The target is a bacterial YCII-related domain-containing protein, and the sequence used here may cover just one domain of it. The binder is a nanobody, a single antibody domain that presents the loops CDR1, CDR2 and CDR3.

Target sequence: METTHVLYLATPPRPSFYMDATPEEYAVIEQHFAFLDGLRQQGKLVLAGPALDGAFGVAILKITDLDEARTIVATDPAVVTGLFTPSLHPLSLGPVTP

Starting nanobody: QVQLVESGGGLVQAGDSLRLSCAASGRIPILDSVGWFRQAPGKERERVASISRMTGSTDYADSVKGRFTISRDNAKRTLYLQMNTLKPEDTAVYYCAALSVLGLWYWGQGTQVTVSS

A model of the two together, with the target as the first chain:
């Protein structure tokens, strides 16, 4: 079974983060959104969004080399600053069914 | 909790311009988008203009394209709606709105815009 994608889970510093971010944290999350938009423009981002319970953010990366994904995610401003704790998981995804 | 307060509404004549402002106070949640909605008597609330947070792209209802401009001042944390060439059909209560990344909507109290012939 081959890796087709990488799951990037981003755990915020606390469950309430999306509701009560400090100004400094807000500035970092803006850079994080720009980082994700950059990946989207490169065709490397399939989807992204937060879990609505605030537990984590999800990004599905169209990257087949796990070491490449690790290198890219390490440059995420939210990871660099320690705002988010990253977790990367190789996936084998097939066609979406209705 | 974030509070949104609109200002700048009033009574004007057709062809006039108005600029609406929306100031945010309190702890602002991480937002997905911000925008303006309006509701005329007897009608459903409709989106007028919005700004996507991620891309910064703007979107407008067909009825206001070319006449209205949404903008924001990041330093003042204020959202604007410049309304040019106003028509009687623009008469409505205008609401500032924000959508959080968790899907929660926040609404201002609204400001009345009345355009007379």
């Amino acid at each position: 079974m081959e890796t087709t994608h990488v799951l990037y889970l981003a755990t915020p510093p606390r469950p309430s983060f999306y509701m009560d971010a400090t100004p400094e944290e807000y500035a970092v999350i803006e850079q994080h959104f720009a980082f994700l938009d950059g990946l989207r423009q490169q065709g490397k981002l399939v989807l992204a969004g937060p879990a609505l319970d605030g537990a984590f953010g999800v990004a599905i990366l169209k990257i087949t080399d796990l070491d490449e994904a690790r290198t890219i995610v390490a440059t995420d401003p939210a990871v660099v600053t320690g705002l988010f704790t990253p977790s990367l998981h190789p996936l084998s995804l097939g066609p979406v069914t209705p | 909790q974030v509070q949104l307060v609109e200002s700048g509404g009033g009574l004007v004549q057709a062809g006039d311009s108005l600029r609406l402002s929306c100031a945010a106070s309190g702890r602002i949640p991480i937002l997905d988008s911000v925008g303006w909605f309006r509701q005329a008597p007897g009608k459903e609330r409709e989106r007028v203009a919005s700004i996507s947070r991620m891309t910064g792209s703007t979107d407008y209802a067909d009825s206001v394209k070319g006449r209205f401009t949404i903008s924001r001042d990041n330093a003042k944390r204020t959202l604007y709606l410049q309304m040019n060439t106003l028509k009687p059909e623009d008469t409505a209560v205008y609401y500032c709105a924000a959508l959080s990344v968790l899907g929660l909507w926040y609404w201002g109290q609204g400001t009345q815009v009345t355009v007379s012939s």

The site is largely helical. The target's helices supply an aromatic and aliphatic surface that includes F17, Y18, M19, Y26, I29 and F33, along with charged residues such as D20, E30, D37 and R40. Beside them lie P50, on a strand, and the loop residues A21, A51 and L52.

All the structures here are models, so every effect on binding is a prediction, not a measurement. Residues are numbered sequentially along each chain, without an antibody numbering scheme. Each design mutates the best binder so far, called the template, and is judged against it.

## Design 1: I30→H and R53→L

In the starting nanobody, I30 of CDR1 nestles among the target's F17, Y18, A21, Y26, I29 and F33, and its backbone hydrogen-bonds to that of Y18. R53 of CDR2 lies against the target's Y26 and F33 and forms a salt bridge with E30. This design changes them to histidine and leucine.

The pair is flagged for a large predicted loss of affinity. The model cannot place the variant reliably, so there are no new contacts to read. A polar imidazole plausibly suits the greasy pocket less well than isoleucine, but the mutations come together and neither can be blamed alone. The template stays.

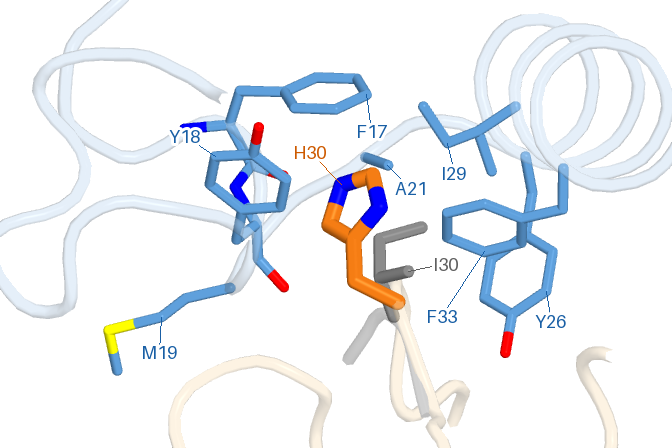
I30→H, laid onto the earlier design's pose near F17, Y18, Y26, I29 and F33, with the old side chain gray, the new one orange and the target's residues blue. These views use one predicted model apiece and draw its polar contacts as dashes; the discussion ignores those that don't recur across predictions.

## Design 2: P29→D

The binder's P29, in CDR1, hydrogen-bonds through its backbone to the target's Y26. Aspartate replaces its rigid ring with a flexible, negatively charged side chain.

P29→D probably impairs binding severely, and no dependable pose emerges. Since aspartate could make the same backbone bond, the likelier explanations are that proline holds the loop in shape or that a carboxylate is unwelcome near the target's D20. The mutation is dropped.

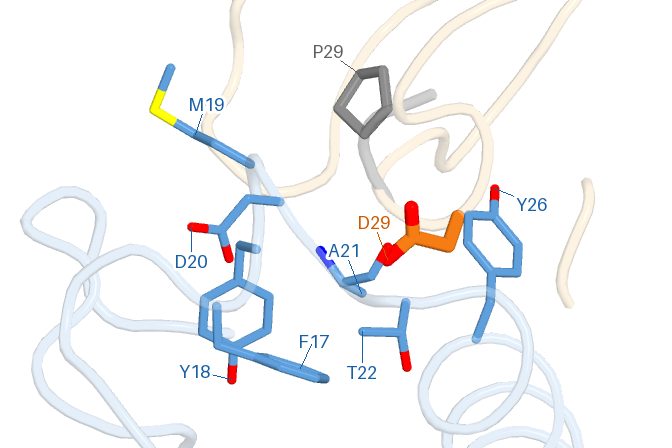
P29→D, laid onto the earlier design's pose, with the target's F17 through T22 and Y26.

## Design 3: I28→M

I28, also in the binder's CDR1, rests on the target's Y26. Methionine is similarly hydrophobic but longer and unbranched.

Where I28→M is made, the predicted affinity climbs. M28 keeps the contact with Y26 and adds a backbone hydrogen bond to the backbone of the target's A21. Nearby, the binder's P29 loses its bond to Y26, I30 leaves A21, and R27 approaches the like-charged R14 of the target. In CDR3, V101 slips off Y18. Methionine may let CDR1 settle more comfortably, though such a mixed exchange singles out no cause. This design becomes the template.

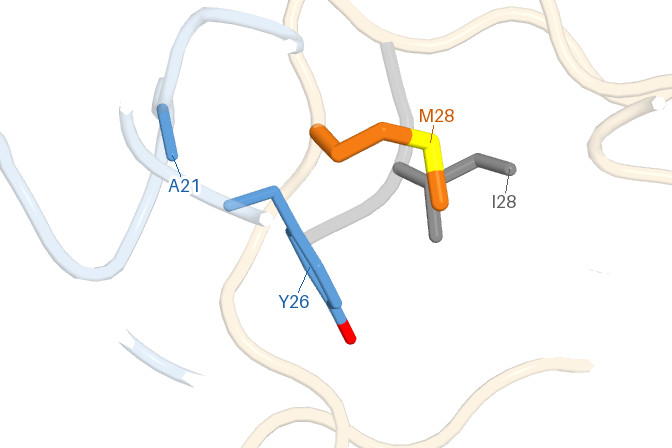
I28→M beside the target's A21 and Y26.

## Design 4: R53→S

In the current template, the binder's R53 packs against the target's F33 and no longer shows its salt bridge to E30. Serine removes the charge and most of the length.

The predicted effect of R53→S on binding is favorable. S53 still touches F33, and other binder residues gain contacts: T55 with the target's D37, N74 with E30, and L102 with M19. A reasonable inference is that a small side chain here lets CDR2 and its surroundings sit closer to the helix. S53 joins M28 in the template.

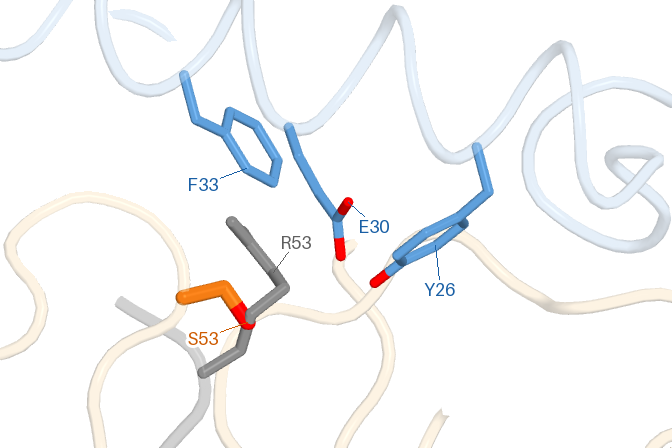
R53→S with the target's Y26, E30 and F33.

## Design 5: R27→Q

The binder's R27, in CDR1, lies on the target's D20 and T22 and hydrogen-bonds to the D20 backbone. It also sits near the positive charge of R14. Glutamine is polar but neutral.

Per the model, binding after R27→Q moves neither up nor down to any clear degree. Q27 stays on D20 and bonds to the backbone of A21 instead. The binder's M28 loses its own bond to A21, while P29 regains Y26 and I30 regains A21. Relief of the charge repulsion may be offset by the contacts given up. The template keeps R27.

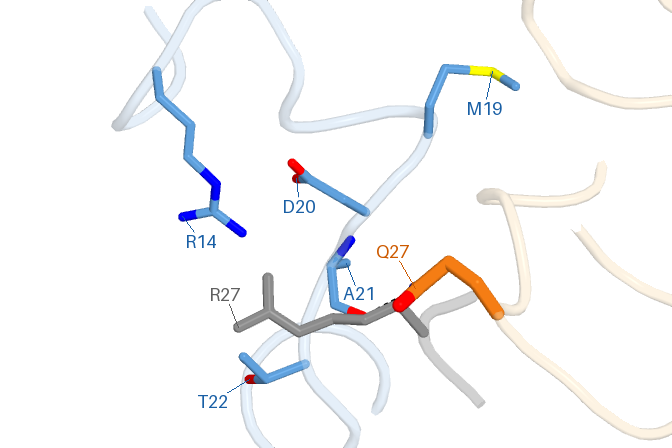
R27→Q among the target's R14, M19, D20, A21 and T22.

## Design 6: T55→A

T55, in the binder's CDR2, packs against the target's D37. Alanine trims away its hydroxyl and one methyl group.

Predicted affinity following T55→A turns out lower. A55 only grazes D37 and R40. Threonine probably has the reach to meet this charged end of the site, and its hydroxyl suits polar surroundings, although no hydrogen bond is seen. T55 is retained.

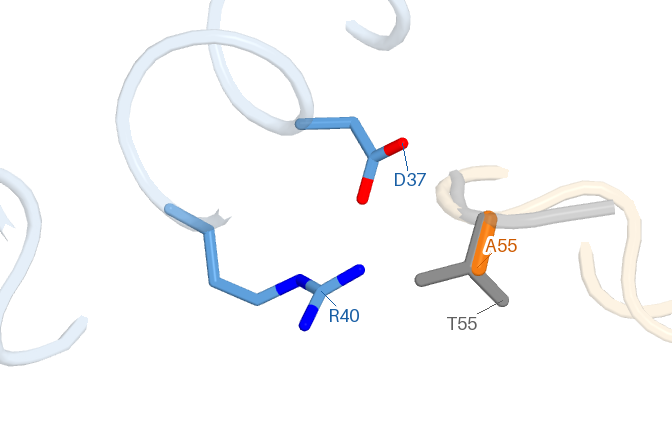
T55→A next to the target's D37 and R40.

## Design 7: V101→P

The binder's V101, in CDR3, sits against the target's Y18 and P50. Proline is about the same size, but it restricts the backbone and has no amide hydrogen.

V101→P raises a flag for a steep drop in predicted affinity. The modelled complex is too uncertain to interpret. Proline may bend CDR3 or fail to reproduce valine's fit against the two rings. The template is unchanged.

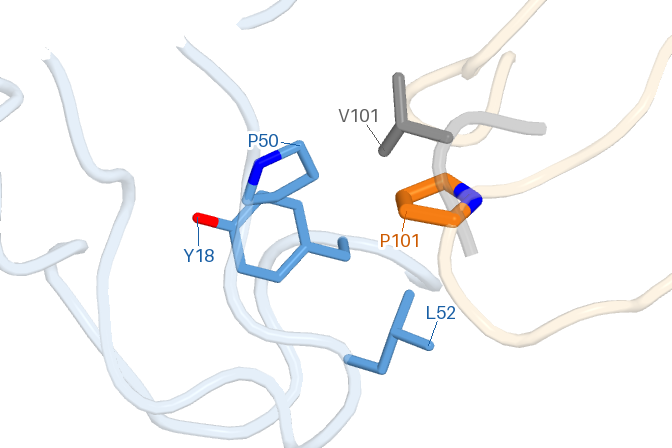
V101→P near the target's Y18, P50 and L52.

## Design 8: P29→Y and L102→W

The binder's P29 now leans on the target's M19, while L102 of CDR3 nests among Y18, M19, P50 and L52. Both are exchanged for large aromatic residues.

Together, P29→Y and L102→W probably weaken binding a great deal. The model settles on no trustworthy pose. Either ring could crowd the area around M19, and this is also another design without the proline at 29, but the effects cannot be separated here. Neither mutation is kept.

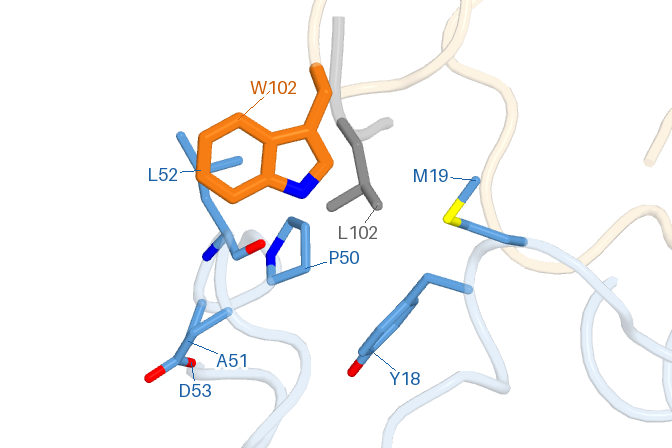
L102→W, laid onto the earlier design's pose, with the target's Y18, M19 and P50 through D53.

## Design 9: V101→S

This design returns to the binder's V101 and its packing on the target's Y18 and P50. Serine is smaller and polar, and it leaves the backbone free to bend.

With V101→S, the binder's computed affinity falls sharply, and its placement on the target is uncertain. Serine has none of proline's backbone restrictions, so the two results together suggest that valine's branched, hydrophobic shape itself matters. V101 remains.

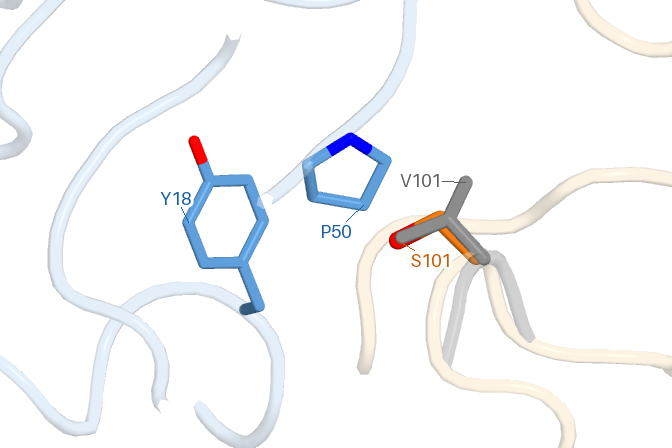
V101→S beside the target's Y18 and P50.

## Design 10: M28→T

The binder's M28 packs on the target's Y26 and shares a backbone hydrogen bond with A21. Threonine is shorter, branched and partly polar.

The predicted effect of M28→T is essentially null. T28 still meets Y26 but lacks the bond to A21. The binder's I30 regains A21, R27 moves away from the target's R14, and N74 loses E30.

This result sharpens the reading of design 3. Neither methionine's length nor the A21 bond seems essential, and the contacts do not explain why isoleucine fared less well. The template keeps M28.

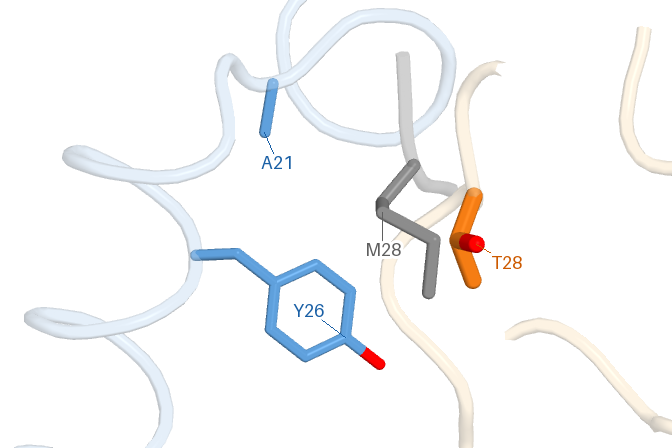
M28→T with the target's A21 and Y26.

## Design 11: G56→T and G103→R

Neither G56 in the binder's CDR2 nor G103 in its CDR3 has a consistent contact with the target. The mutations give each a side chain, one small and polar, the other long and positive.

According to the model, binding moves upward with the pair. T56 still makes no lasting contact, and R103 just brushes the target's L52, so the contacts hardly account for the gain. Replacing glycine can stiffen a loop and lower the cost of ordering it, which may apply at either position. Both mutations enter the template, with the credit undivided.

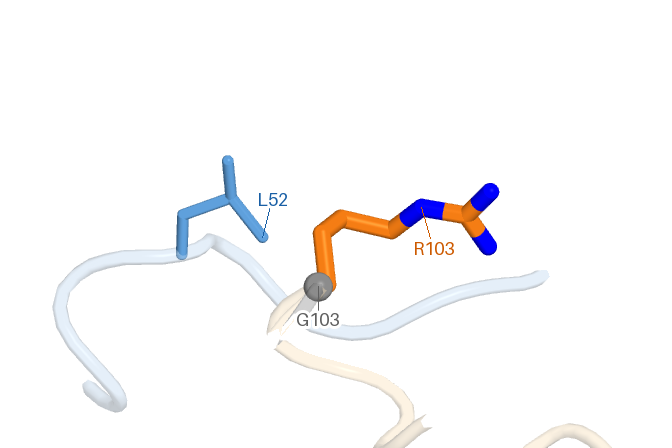
G103→R near the target's L52.

## Design 12: L31→N

The binder's L31, in CDR1, hydrogen-bonds through its backbone to the target's Y26. Asparagine is similar in size but ends in a polar amide.

Affinity following L31→N is computed to be lower. N31 keeps the backbone bond and adds a side-chain hydrogen bond to Y26, and the binder's R77 reaches the target's P23. An extra hydrogen bond need not pay for the water it displaces, and leucine may also support the loop from within. L31 stays.

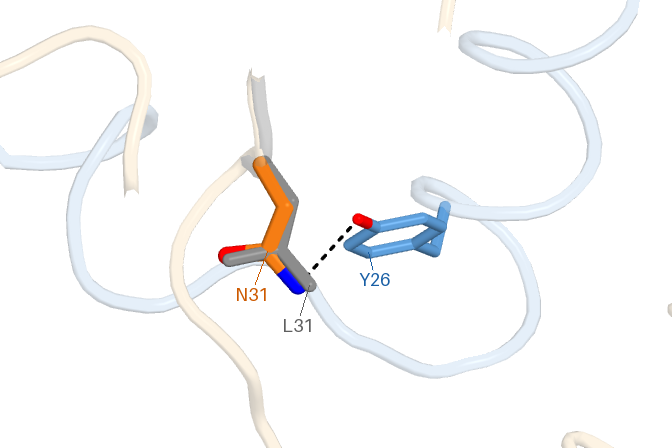
L31→N beside the target's Y26.

## Design 13: L31→H and V101→Q

Here the binder's L31, with its backbone bond to the target's Y26, becomes histidine. V101, which rests on Y18 and P50, becomes glutamine.

The flag on this pair is a major predicted loss of affinity. H31 preserves the backbone bond, while Q101 keeps P50 but trades Y18 for F33. The result fits the earlier signs that both positions prefer their hydrophobic residues, though it does not show how much each mutation costs. The design is set aside.

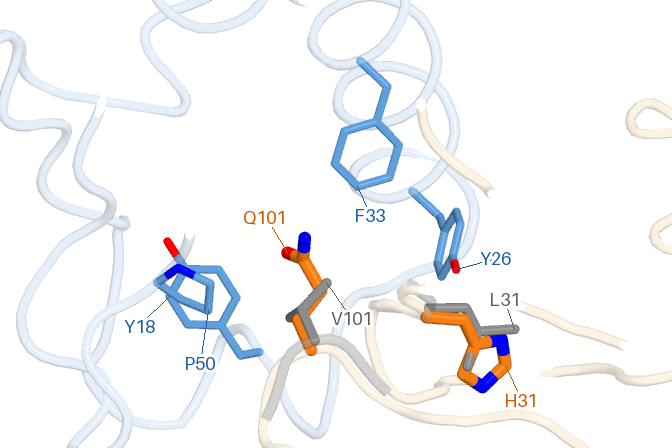
V101→Q and L31→H with the target's Y18, Y26, F33 and P50.

## Design 14: S53→I

The binder's S53 touches the target's F33. Isoleucine puts a larger, hydrophobic side chain next to that ring.

S53→I probably impairs binding. I53 also packs on F33, and the binder's R72 gains a salt bridge with the target's E30, so the contacts alone do not explain the decline. Serine has now outperformed both arginine and isoleucine, which suggests that small size counts for more here than hydrophobicity. The template keeps S53.

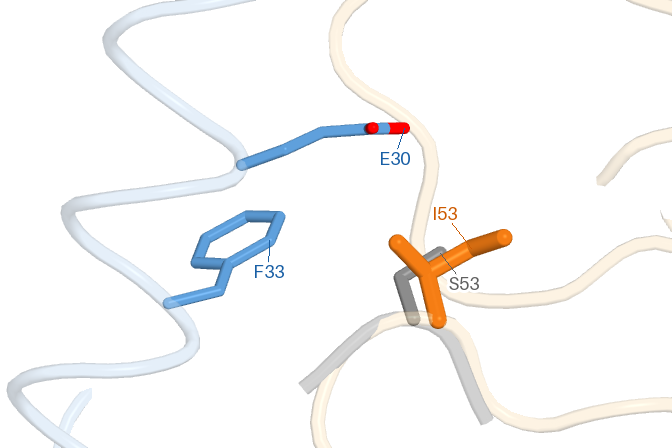
S53→I near the target's E30 and F33.

## Design 15: L104→E

L104, in the binder's CDR3, packs against the target's M19. Glutamate replaces that hydrophobic side chain with a negative one.

Where L104→E is made, modelled affinity rises. E104 keeps only a glancing contact with M19, and the binder's R103 now packs properly on the target's L52. In CDR2, M54 loses its contact with D37. Glutamate may prefer to face the solvent, allowing CDR3 to shift toward L52, but the contacts offer only a partial explanation. This design becomes the template.

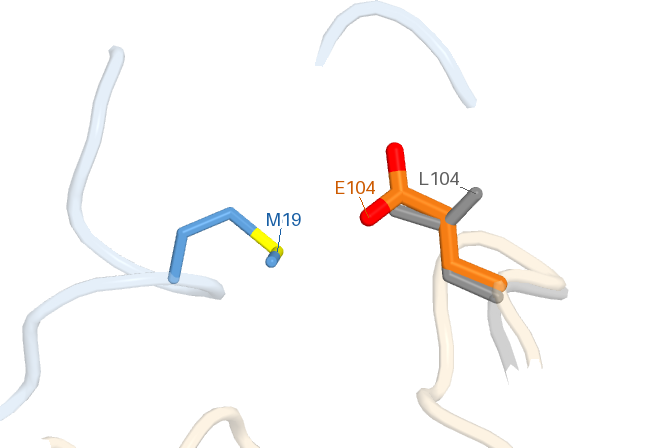
L104→E next to the target's M19.

## Design 16: L102→W

The binder's L102 lies among the target's Y18, M19, P50 and L52. Tryptophan, tried earlier alongside P29→Y, is now introduced alone.

The predicted effect of L102→W is strongly unfavorable. W102 keeps leucine's partners, reaches the target's G54 and hydrogen-bonds to the A51 backbone. Elsewhere, the binder's R103 loses L52 and CDR1 rearranges. P29 gives up its bond to Y26, I30 leaves A21, M28 bonds to A21, and R27 moves toward T22 and the like-charged R14. The indole is probably too bulky to fit without disturbing its neighbours, despite its added contacts. The template keeps L102.

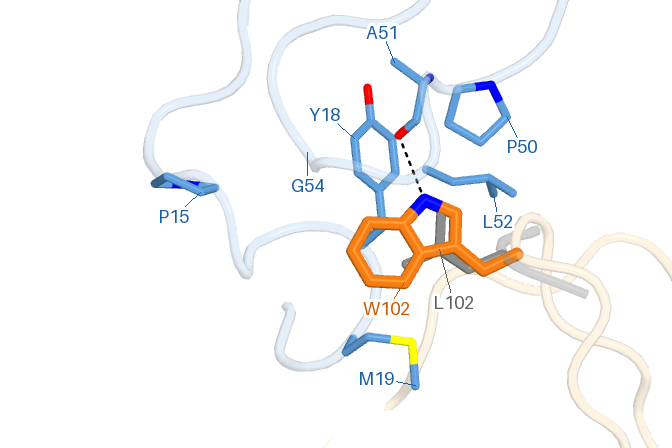
L102→W among the target's P15, Y18, M19, P50, A51, L52 and G54.

## The resulting binder

The best design overall is design 15, which carries I28→M, R53→S, G56→T, G103→R and L104→E. It is predicted to bind far better than the starting nanobody, and its interface is modelled with confidence.

Final nanobody: QVQLVESGGGLVQAGDSLRLSCAASGRMPILDSVGWFRQAPGKERERVASISSMTTSTDYADSVKGRFTISRDNAKRTLYLQMNTLKPEDTAVYYCAALSVLREWYWGQGTQVTVSS

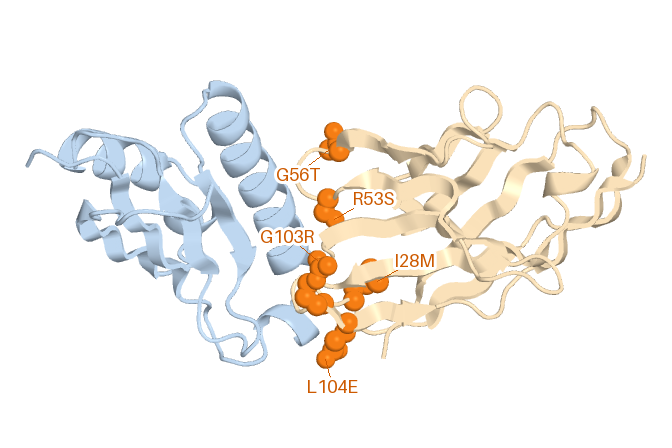
The whole final complex, with the target pale blue, the binder pale orange and the side chains that differ from the start shown as orange spheres.

## What this target wants

The predictions favor a core of compact hydrophobic side chains. In CDR1, the binder's I30 fills the aromatic-rich pocket around the target's F17, Y18, Y26 and F33, although it is never mutated alone. P29 and L31 flank it and appear best left in place, while position 28 accepts methionine or threonine and position 27 accepts arginine or glutamine. In CDR3, the models favor valine at 101 against the target's Y18 and P50, and leucine at 102 against those residues, M19 and L52.

Toward the edges, the predictions favor more polar residues. In the binder's CDR2, that means a small serine at 53 beside the target's F33 and threonine at 55 against D37 and R40, with the untested M54 resting on F33 and L36. The models also favor the pair T56 and R103, and glutamate at 104.

The changes to avoid, on these predictions, are aspartate at binder position 29, polar residues at 31, bulk at 53, trimming 55 to alanine, proline or polar residues at 101, and tryptophan at 102. An added hydrogen bond or salt bridge is no assurance of better predicted binding, and the fit of the hydrophobic core appears to matter more.